# A nanobody against a CheX-like domain, edit by edit

A phenylalanine flanked by lysines stood out at this site, an aromatic ring amid positive charge on a β-strand. Other strands nearby offered methionine, glutamine and glutamates. The target was a chemotaxis phosphatase CheX-like domain-containing protein from Geobacteraceae, and the binder was a 122-residue nanobody. Nothing here was made or measured: structures and outcomes alike were computed.

Target sequence: MICKEILGQLNTTEEQLVELLDHDVREIFSTMVAAEISPSQPAVTVKKFKDCVTAMVGFAGNYNGMISINTPQKLAMAFASQMLGMEITECDDDVRDGLGEIANMIGGSFKHHFVTDGREVRLSTPSVISGDEYVMNVGSIPDTLTLMFEFNGENFMISVYLEAGE

Starting nanobody: QVQLQESGGGLVQAGDSLRLSCTTSGSTSRIFIMGWFRQAPGEEREFGASIARTGRTKYADSVKGRFTISRDNAKNTVYLQMNSLKAEDTAVYYCAADLTLRSSIDNDADYWGQGTQVTVSS

This is the structural model for those sequences.
Amino acid sequence: MICKEILGQLNTTEEQLVELLDHDVREIFSTMVAAEISPSQPAVTVKKFKDCVTAMVGFAGNYNGMISINTPQKLAMAFASQMLGMEITECDDDVRDGLGEIANMIGGSFKHHFVTDGREVRLSTPSVISGDEYVMNVGSIPDTLTLMFEFNGENFMISVYLEAGE
Amino acid sequence: QVQLQESGGGLVQAGDSLRLSCTTSGSTSRIFIMGWFRQAPGEEREFGASIARTGRTKYADSVKGRFTISRDNAKNTVYLQMNSLKAEDTAVYYCAADLTLRSSIDNDADYWGQGTQVTVSS
């Protein structure tokens, strides 16, 4: 599906989408994670991950898509530590659940901006993986937008894929 | 394919400065992080410094405060400015590039240069 056509149906531009995601993501991190992350930078999509956590939320309806967060485990642990108010010393289920909740909040915020009258976009439950080394082909889809953020000297990425629904 | 070419090595005296360059070519748009490693004779290759595409840097404790890594994205070149050189800095210096999202580049980086010799005499 052509990204420009879906942007037209959403009555937006890629530049406006970037500004919206940057604002929403930083607001979510500030309010729900107590983390002041950097303003976003455009990034190329990365396919290979080492000592990372990936959380994904899909949506389907008027528009289909996926939002993913890719982050080093060290940074995901910092996010979970701040959300829970406790020291986190390993990438466990609390860390994965925390990142999944962040993905869910970003998905919900994105959905809120683009729901049309009479129809809704439904969110999936989060899918979360972590591992020593893995390859993801999701980020090679041509209609993917990837933004990079920084916190605590580490980089993480948020990717959005969109296509027209049925 | 990514190719890395180091330059700028040589013989210097203790206390001198030296700047190494690493120029990348090929499919460079996907490089996330670049780094400098060094290997003294009979030792394992060790991390020196790294720089992410965003400019975020990291340094090994042994070089912190003396070495500075920088990047010129328009020239596809990463630099290592080495100041206050010591005899223990004598090593072959390797440029490395990684297309992997990770906290720190390591000895399993995706691409490596051929190395450039730095010799520091007293």

Numbering runs sequentially along each chain, without an antibody scheme. At the start, the binder's CDR3 loop lay along target Lys48, Phe49 and Lys50, while its Asp108 and Asp110 formed salt bridges with those lysines. CDR2 faced target Gln41, Glu150 and Glu154, and CDR1 reached target Lys47, Met148 and Asn155. Every edit was made in the binder, on the best design so far.

## 1. R102L

R102L gave a far worse predicted binder. In CDR3, Arg102 had rested against target Lys50 despite their shared positive charge. Leucine removed that apparent repulsion, yet the mutant had no reliable placement on the target. Arginine may have offered something, such as reach or support for the loop, that outweighed the charge penalty.

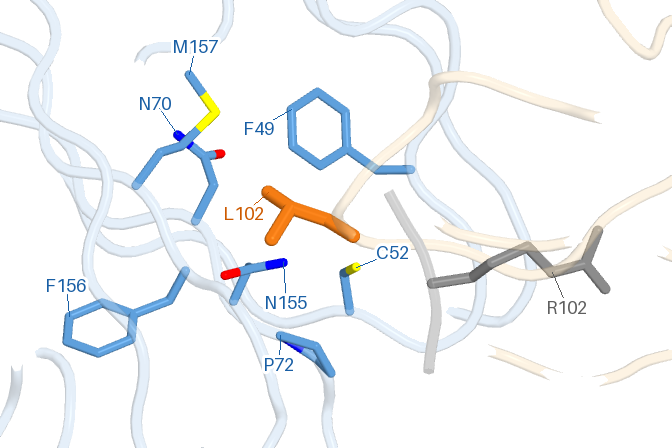
R102L near target Phe49, Pro72 and Phe156, with the old side chain gray, the new one orange and target residues blue. In every panel, a dashed line is a polar contact in that particular model; the text counts only contacts that most of the models share.

## 2. A52G/T100I

Predicted binding under A52G/T100I was severely impaired. Ala52 in CDR2 had only grazed target Asn155, while Thr100 in CDR3 had lain against target Lys48, Phe49 and Lys50. Glycine adds backbone freedom, and isoleucine trades threonine's hydroxyl for hydrocarbon. Either might have unsettled a loop, but no dependable complex emerged to show which.

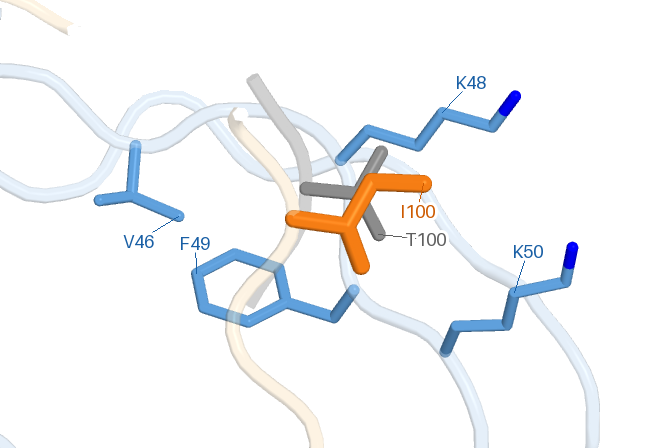
T100I beside target Val46, Lys48, Phe49 and Lys50.

## 3. L101D/R102E

The computed affinity of L101D/R102E came out far behind the best design so far. The binder's Leu101 had hydrogen-bonded backbone to backbone with target Lys48 and Lys50, and packed against target Phe49, Cys52 and Asn70. Acids might seem natural partners for this lysine-rich strand, but the mutant found no convincing position. Burying aspartate beside an aromatic ring was plausibly costly, although the loss of Arg102 could also explain the result.

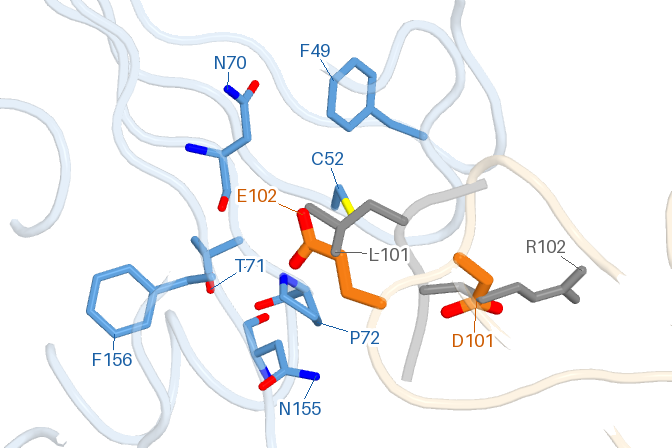
L101D/R102E laid onto the earlier design's pose, near target Phe49, Cys52, Asn70 and Phe156.

## 4. F32I/T54N

Checked in silico, F32I/T54N looked like an upgrade. In CDR1, Phe32 had packed against target Met148 and Asn155, whereas the smaller isoleucine met target Val46. In CDR2, Thr54 had touched target Gln41 and Met148, whereas asparagine lay against target Glu150, a reasonable neighbour for an amide. The binder's Leu101 also gained target Asn155 and Met157, suggesting a snugger fit. Both edits were carried forward, their contributions unseparated.

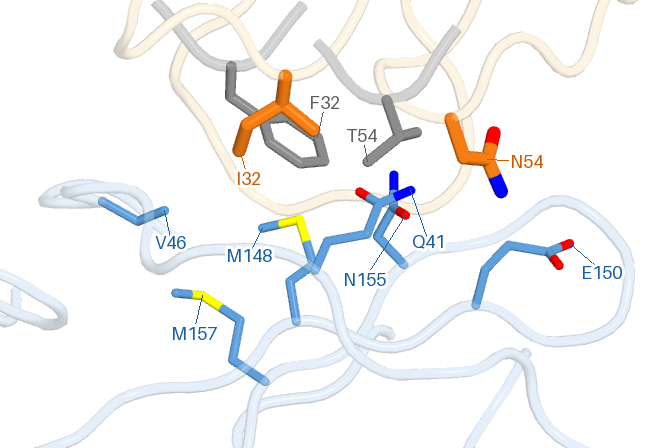
F32I/T54N among target Gln41, Val46, Met148 and Glu150.

## 5. T57A/S103G

T57A/S103G made a worse predicted binder and was set aside. Position 57 in CDR2 had no lasting target contact with either side chain. Ser103 in CDR3 had hydrogen-bonded to target Glu154, while glycine merely brushed that residue and target Pro72. The missing hydroxyl was the likelier cause, though the edits came together.

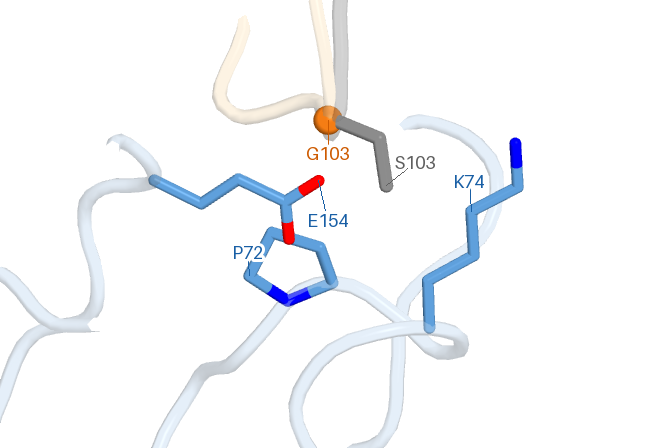
S103G near target Pro72, Lys74 and Glu154.

## 6. A52L/L99M

Modelled binding improved with A52L/L99M. Where the binder's Ala52 had scarcely reached target Asn155, leucine packed against both it and target Gly153. Position 99 in CDR3 stayed marginal, with methionine skimming target Val46 and Lys48. The binder's Asn54 also gained target Gln41, and its Lys58 gained target Gly153. Leucine probably filled spare room, but neither edit was tried alone, and both were kept.

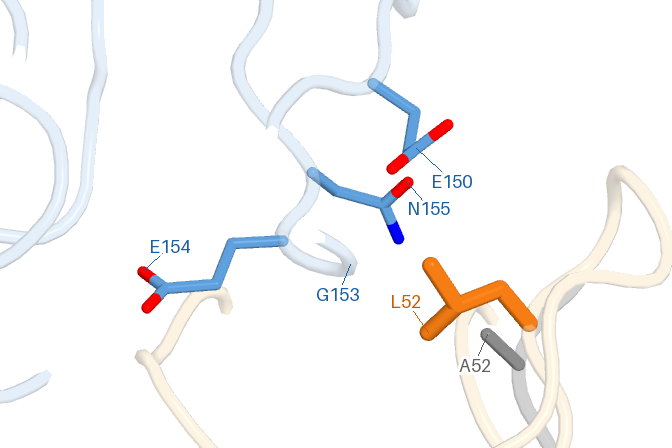
A52L beside target Glu150, Gly153, Glu154 and Asn155.

## 7. T57A

In predicted affinity, T57A came out ahead and became the best design so far. Its own contacts did not explain this, since neither side chain steadily touched the target. Elsewhere, the binder's Ile32 gained packing on target Met148 and a backbone hydrogen bond to target Asn155. Its Arg53 moved from target Val44 to Gln41, which its Asn54 released. The effect was presumably indirect, and it strengthened the case against S103G in mutant 5, although the background had changed.

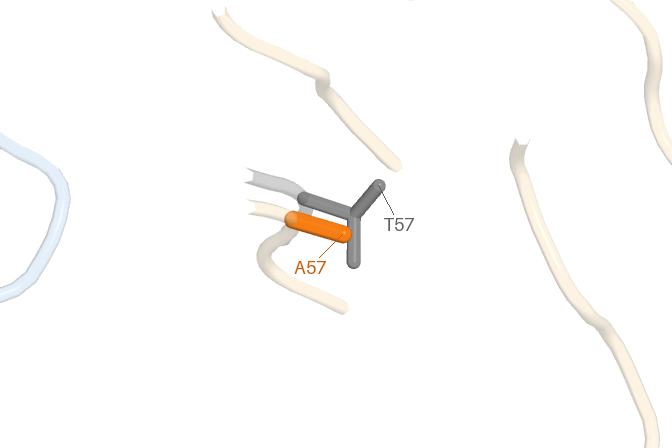
T57A, with no target residue close enough to be drawn.

## 8. R56Y

R56Y looked like a major downgrade in silico. Arg56 in CDR2 had formed a salt bridge with target Glu150 and packed against it and target Asn152. Neutral tyrosine could not supply that charge pairing. The binder settled in a different orientation, with Tyr56 against target Thr31 and Met32, suggesting that the salt bridge had helped hold it in place.

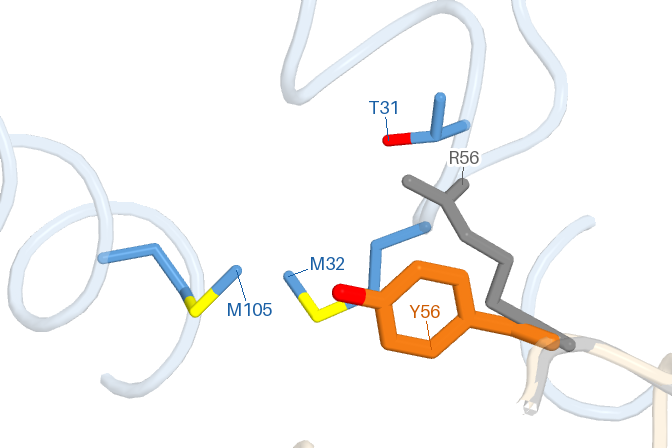
R56Y near target Thr31, Met32 and Met105, with the old binder laid onto the new pose.

## 9. L101F/R102K

L101F/R102K yielded a much poorer predicted binder. The binder's Lys102 sat against target Lys50 as arginine had. Its Phe101 kept the backbone bonds and much of leucine's packing, adding target Thr71 and Met157 while losing Asn70. Farther off, the binder's Ile32 left target Met148 and Asn155 for Val46 and Gln41, and its Leu52 left target Glu150. The larger ring may have shifted the binder, but the loss of arginine could not be excluded.

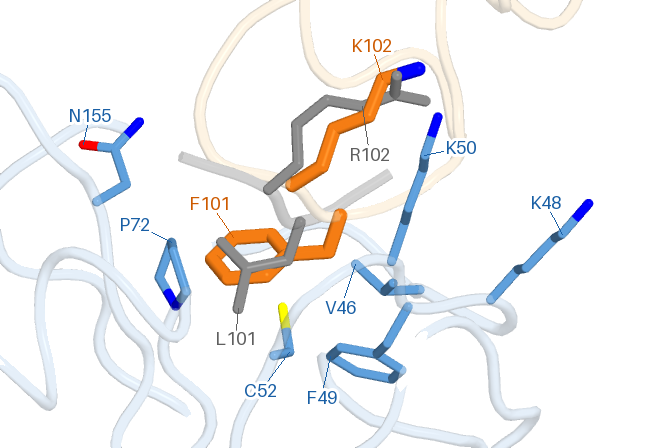
L101F/R102K among target Lys48, Phe49, Lys50, Cys52 and Pro72.

## 10. I31A/I32N

Binding was predicted to suffer badly under I31A/I32N, and no credible complex formed. In CDR1, Ile31 had made a backbone hydrogen bond to target Gln41, while Ile32 had engaged target Met148 and Asn155. Backbone bonds can survive substitution, so lost hydrophobic bulk was a plausible cause. Asparagine is also a poor partner for methionine.

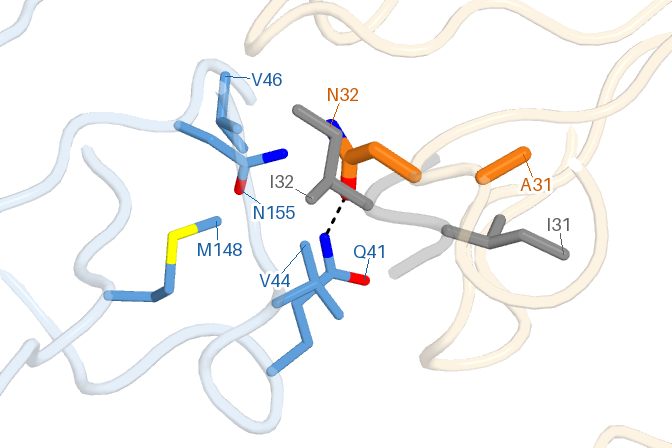
I31A/I32N near target Gln41, Val46, Met148 and Asn155.

## 11. T100Y

The modelled affinity of T100Y fell well behind the best design so far. Tyrosine kept threonine's packing on target Lys48 and Phe49, added target Lys50 and hydrogen-bonded to target Glu133. However, the binder's Ile32 lost target Met148 and Asn155, and its Asn54 lost a hydrogen bond to target Glu150. The bulky ring apparently gained local contacts at the other loops' expense.

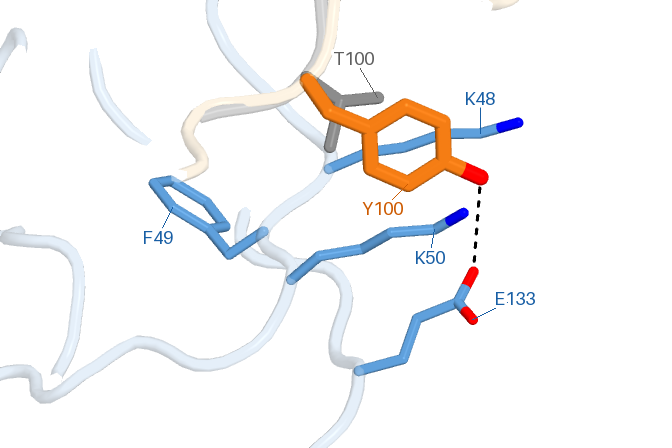
T100Y beside target Lys48, Phe49, Lys50 and Glu133.

## 12. T100V/R102Y

In computation, T100V/R102Y was a steep downgrade. Valine kept the shape of the binder's Thr100, which had rested on target Lys48 and Phe49, but lacked its hydroxyl. Tyrosine replaced the arginine beside target Lys50. The mutant could not be placed with confidence, and since replacing Arg102 alone had done the same, this said little about valine.

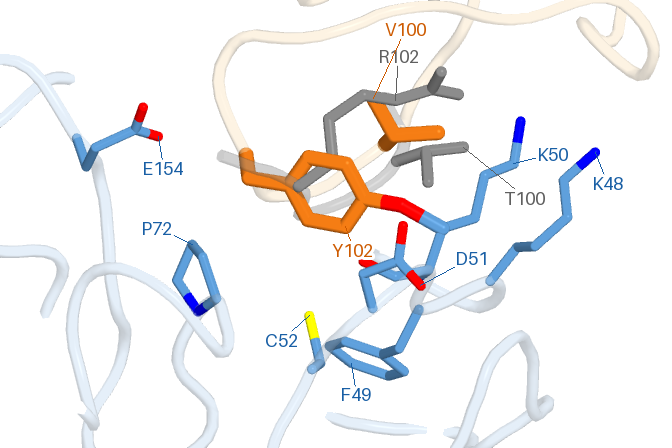
T100V/R102Y near target Lys48, Phe49, Lys50 and Asp51.

## 13. R102L/D108G

R102L/D108G produced a far weaker predicted binder, without a trustworthy arrangement on the target. Both CDR3 residues had faced target Lys50, arginine through packing and aspartate through a salt bridge. Removing both charges did not rescue the leucine of mutant 1, and the salt bridge's own worth remained unresolved.

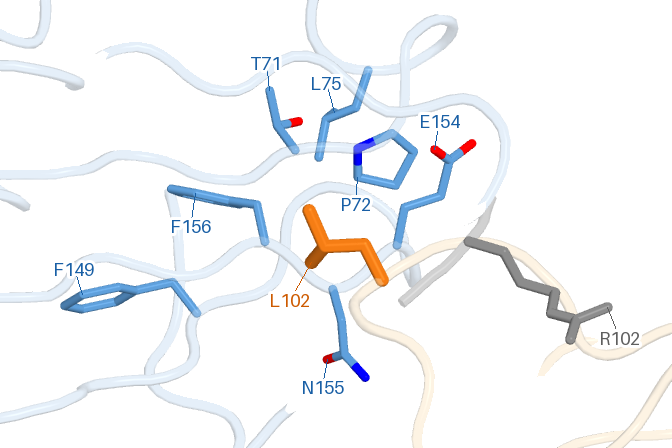
R102L laid onto the earlier design's pose, near target Pro72, Leu75, Glu154 and Phe156.

## 14. S29H

Predicted binding was essentially preserved under S29H. Ser29 in CDR1 had made a backbone hydrogen bond to target Gln41, which histidine only grazed. That bond evidently contributed little, or its loss was offset. With no clear gain, serine stayed.

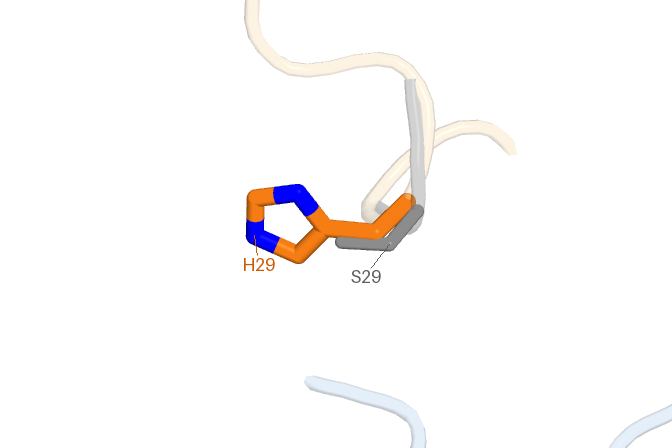
S29H, with no target residue near enough to be shown.

## 15. N54Y/S103A

For computed affinity, N54Y/S103A trailed the best design so far by a wide margin. The binder's Asn54 had hydrogen-bonded to target Glu150 and the backbone of target Pro39 and Ser40, while tyrosine only packed against target Gln41 and Pro42. The binder's Ala103 still touched target Lys74 but lost serine's bond to target Glu154. Its Ile32 also slipped off target Met148 and Asn155. Both edits removed polar links, so either could have been responsible.

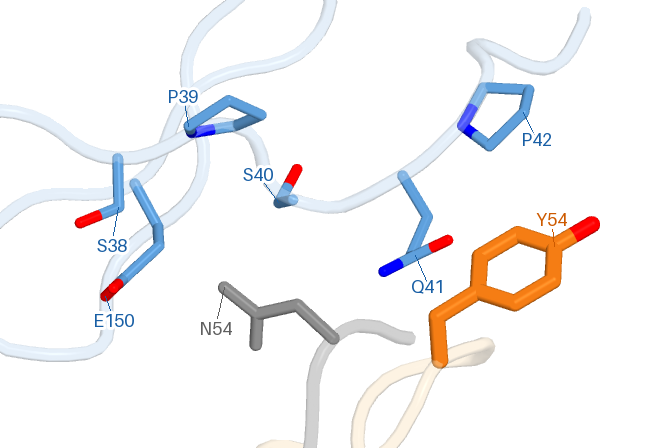
N54Y near target Pro39, Ser40, Gln41, Pro42 and Glu150.

## 16. M99L/R102S

Evaluated in silico, M99L/R102S looked like a large step down and had no settled position. Leucine restored the original residue at binder position 99, where methionine had only skimmed target Val46 and Lys48. Serine was probably too short to replace arginine's packing on target Lys50. Earlier results made R102S the stronger suspect, though it was not isolated.

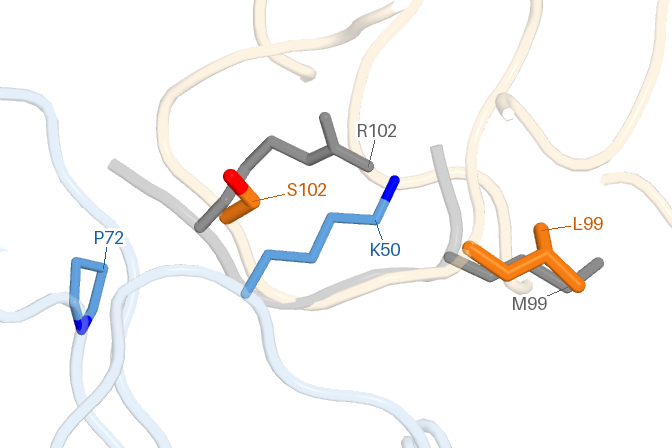
M99L/R102S near target Lys50 and Pro72.

## The final design

Mutant 7 was the overall best, carrying F32I/A52L/T54N/T57A/L99M. It was predicted to bind far better than the start, with a confidently modelled interface.

Final nanobody: QVQLQESGGGLVQAGDSLRLSCTTSGSTSRIIIMGWFRQAPGEEREFGASILRNGRAKYADSVKGRFTISRDNAKNTVYLQMNSLKAEDTAVYYCAADMTLRSSIDNDADYWGQGTQVTVSS

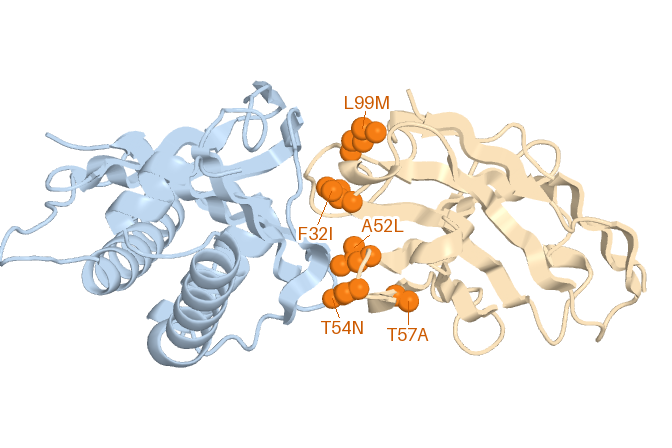
The final complex, with the target pale blue, the binder pale orange and side chains that differ from the start as orange spheres.

## What this target wants

In CDR3, the predictions favored compact Thr100 against target Lys48 and Phe49, and Leu101 pairing with that strand's backbone while packing among target Phe49, Cys52, Pro72 and Phe156. They favored Arg102 beside target Lys50 despite the like charges, as every mutant lacking it fared far worse. Ser103 supplied a hydroxyl for target Glu154, and Asp108 an acid for target Lys50, though neither was changed alone.

In CDR2, they favored positive Arg56 at target Glu150 and a small alanine at 57, away from the interface. Paired edits supported an amide at 54, bridging target Pro39, Ser40 and Glu150, and medium hydrophobic side chains at 52, over target Gly153 and Asn155, and at CDR1's position 32, against target Met148.

The predictions argued against tyrosine at binder positions 56 and 100. With less certainty, they disfavored aromatic rings at 54 and 101, acids at 101 and 102, trimming the isoleucines at 31 and 32, and removing the hydroxyl at 103. Above all, they favored keeping all three loops seated together over adding contacts at any one position.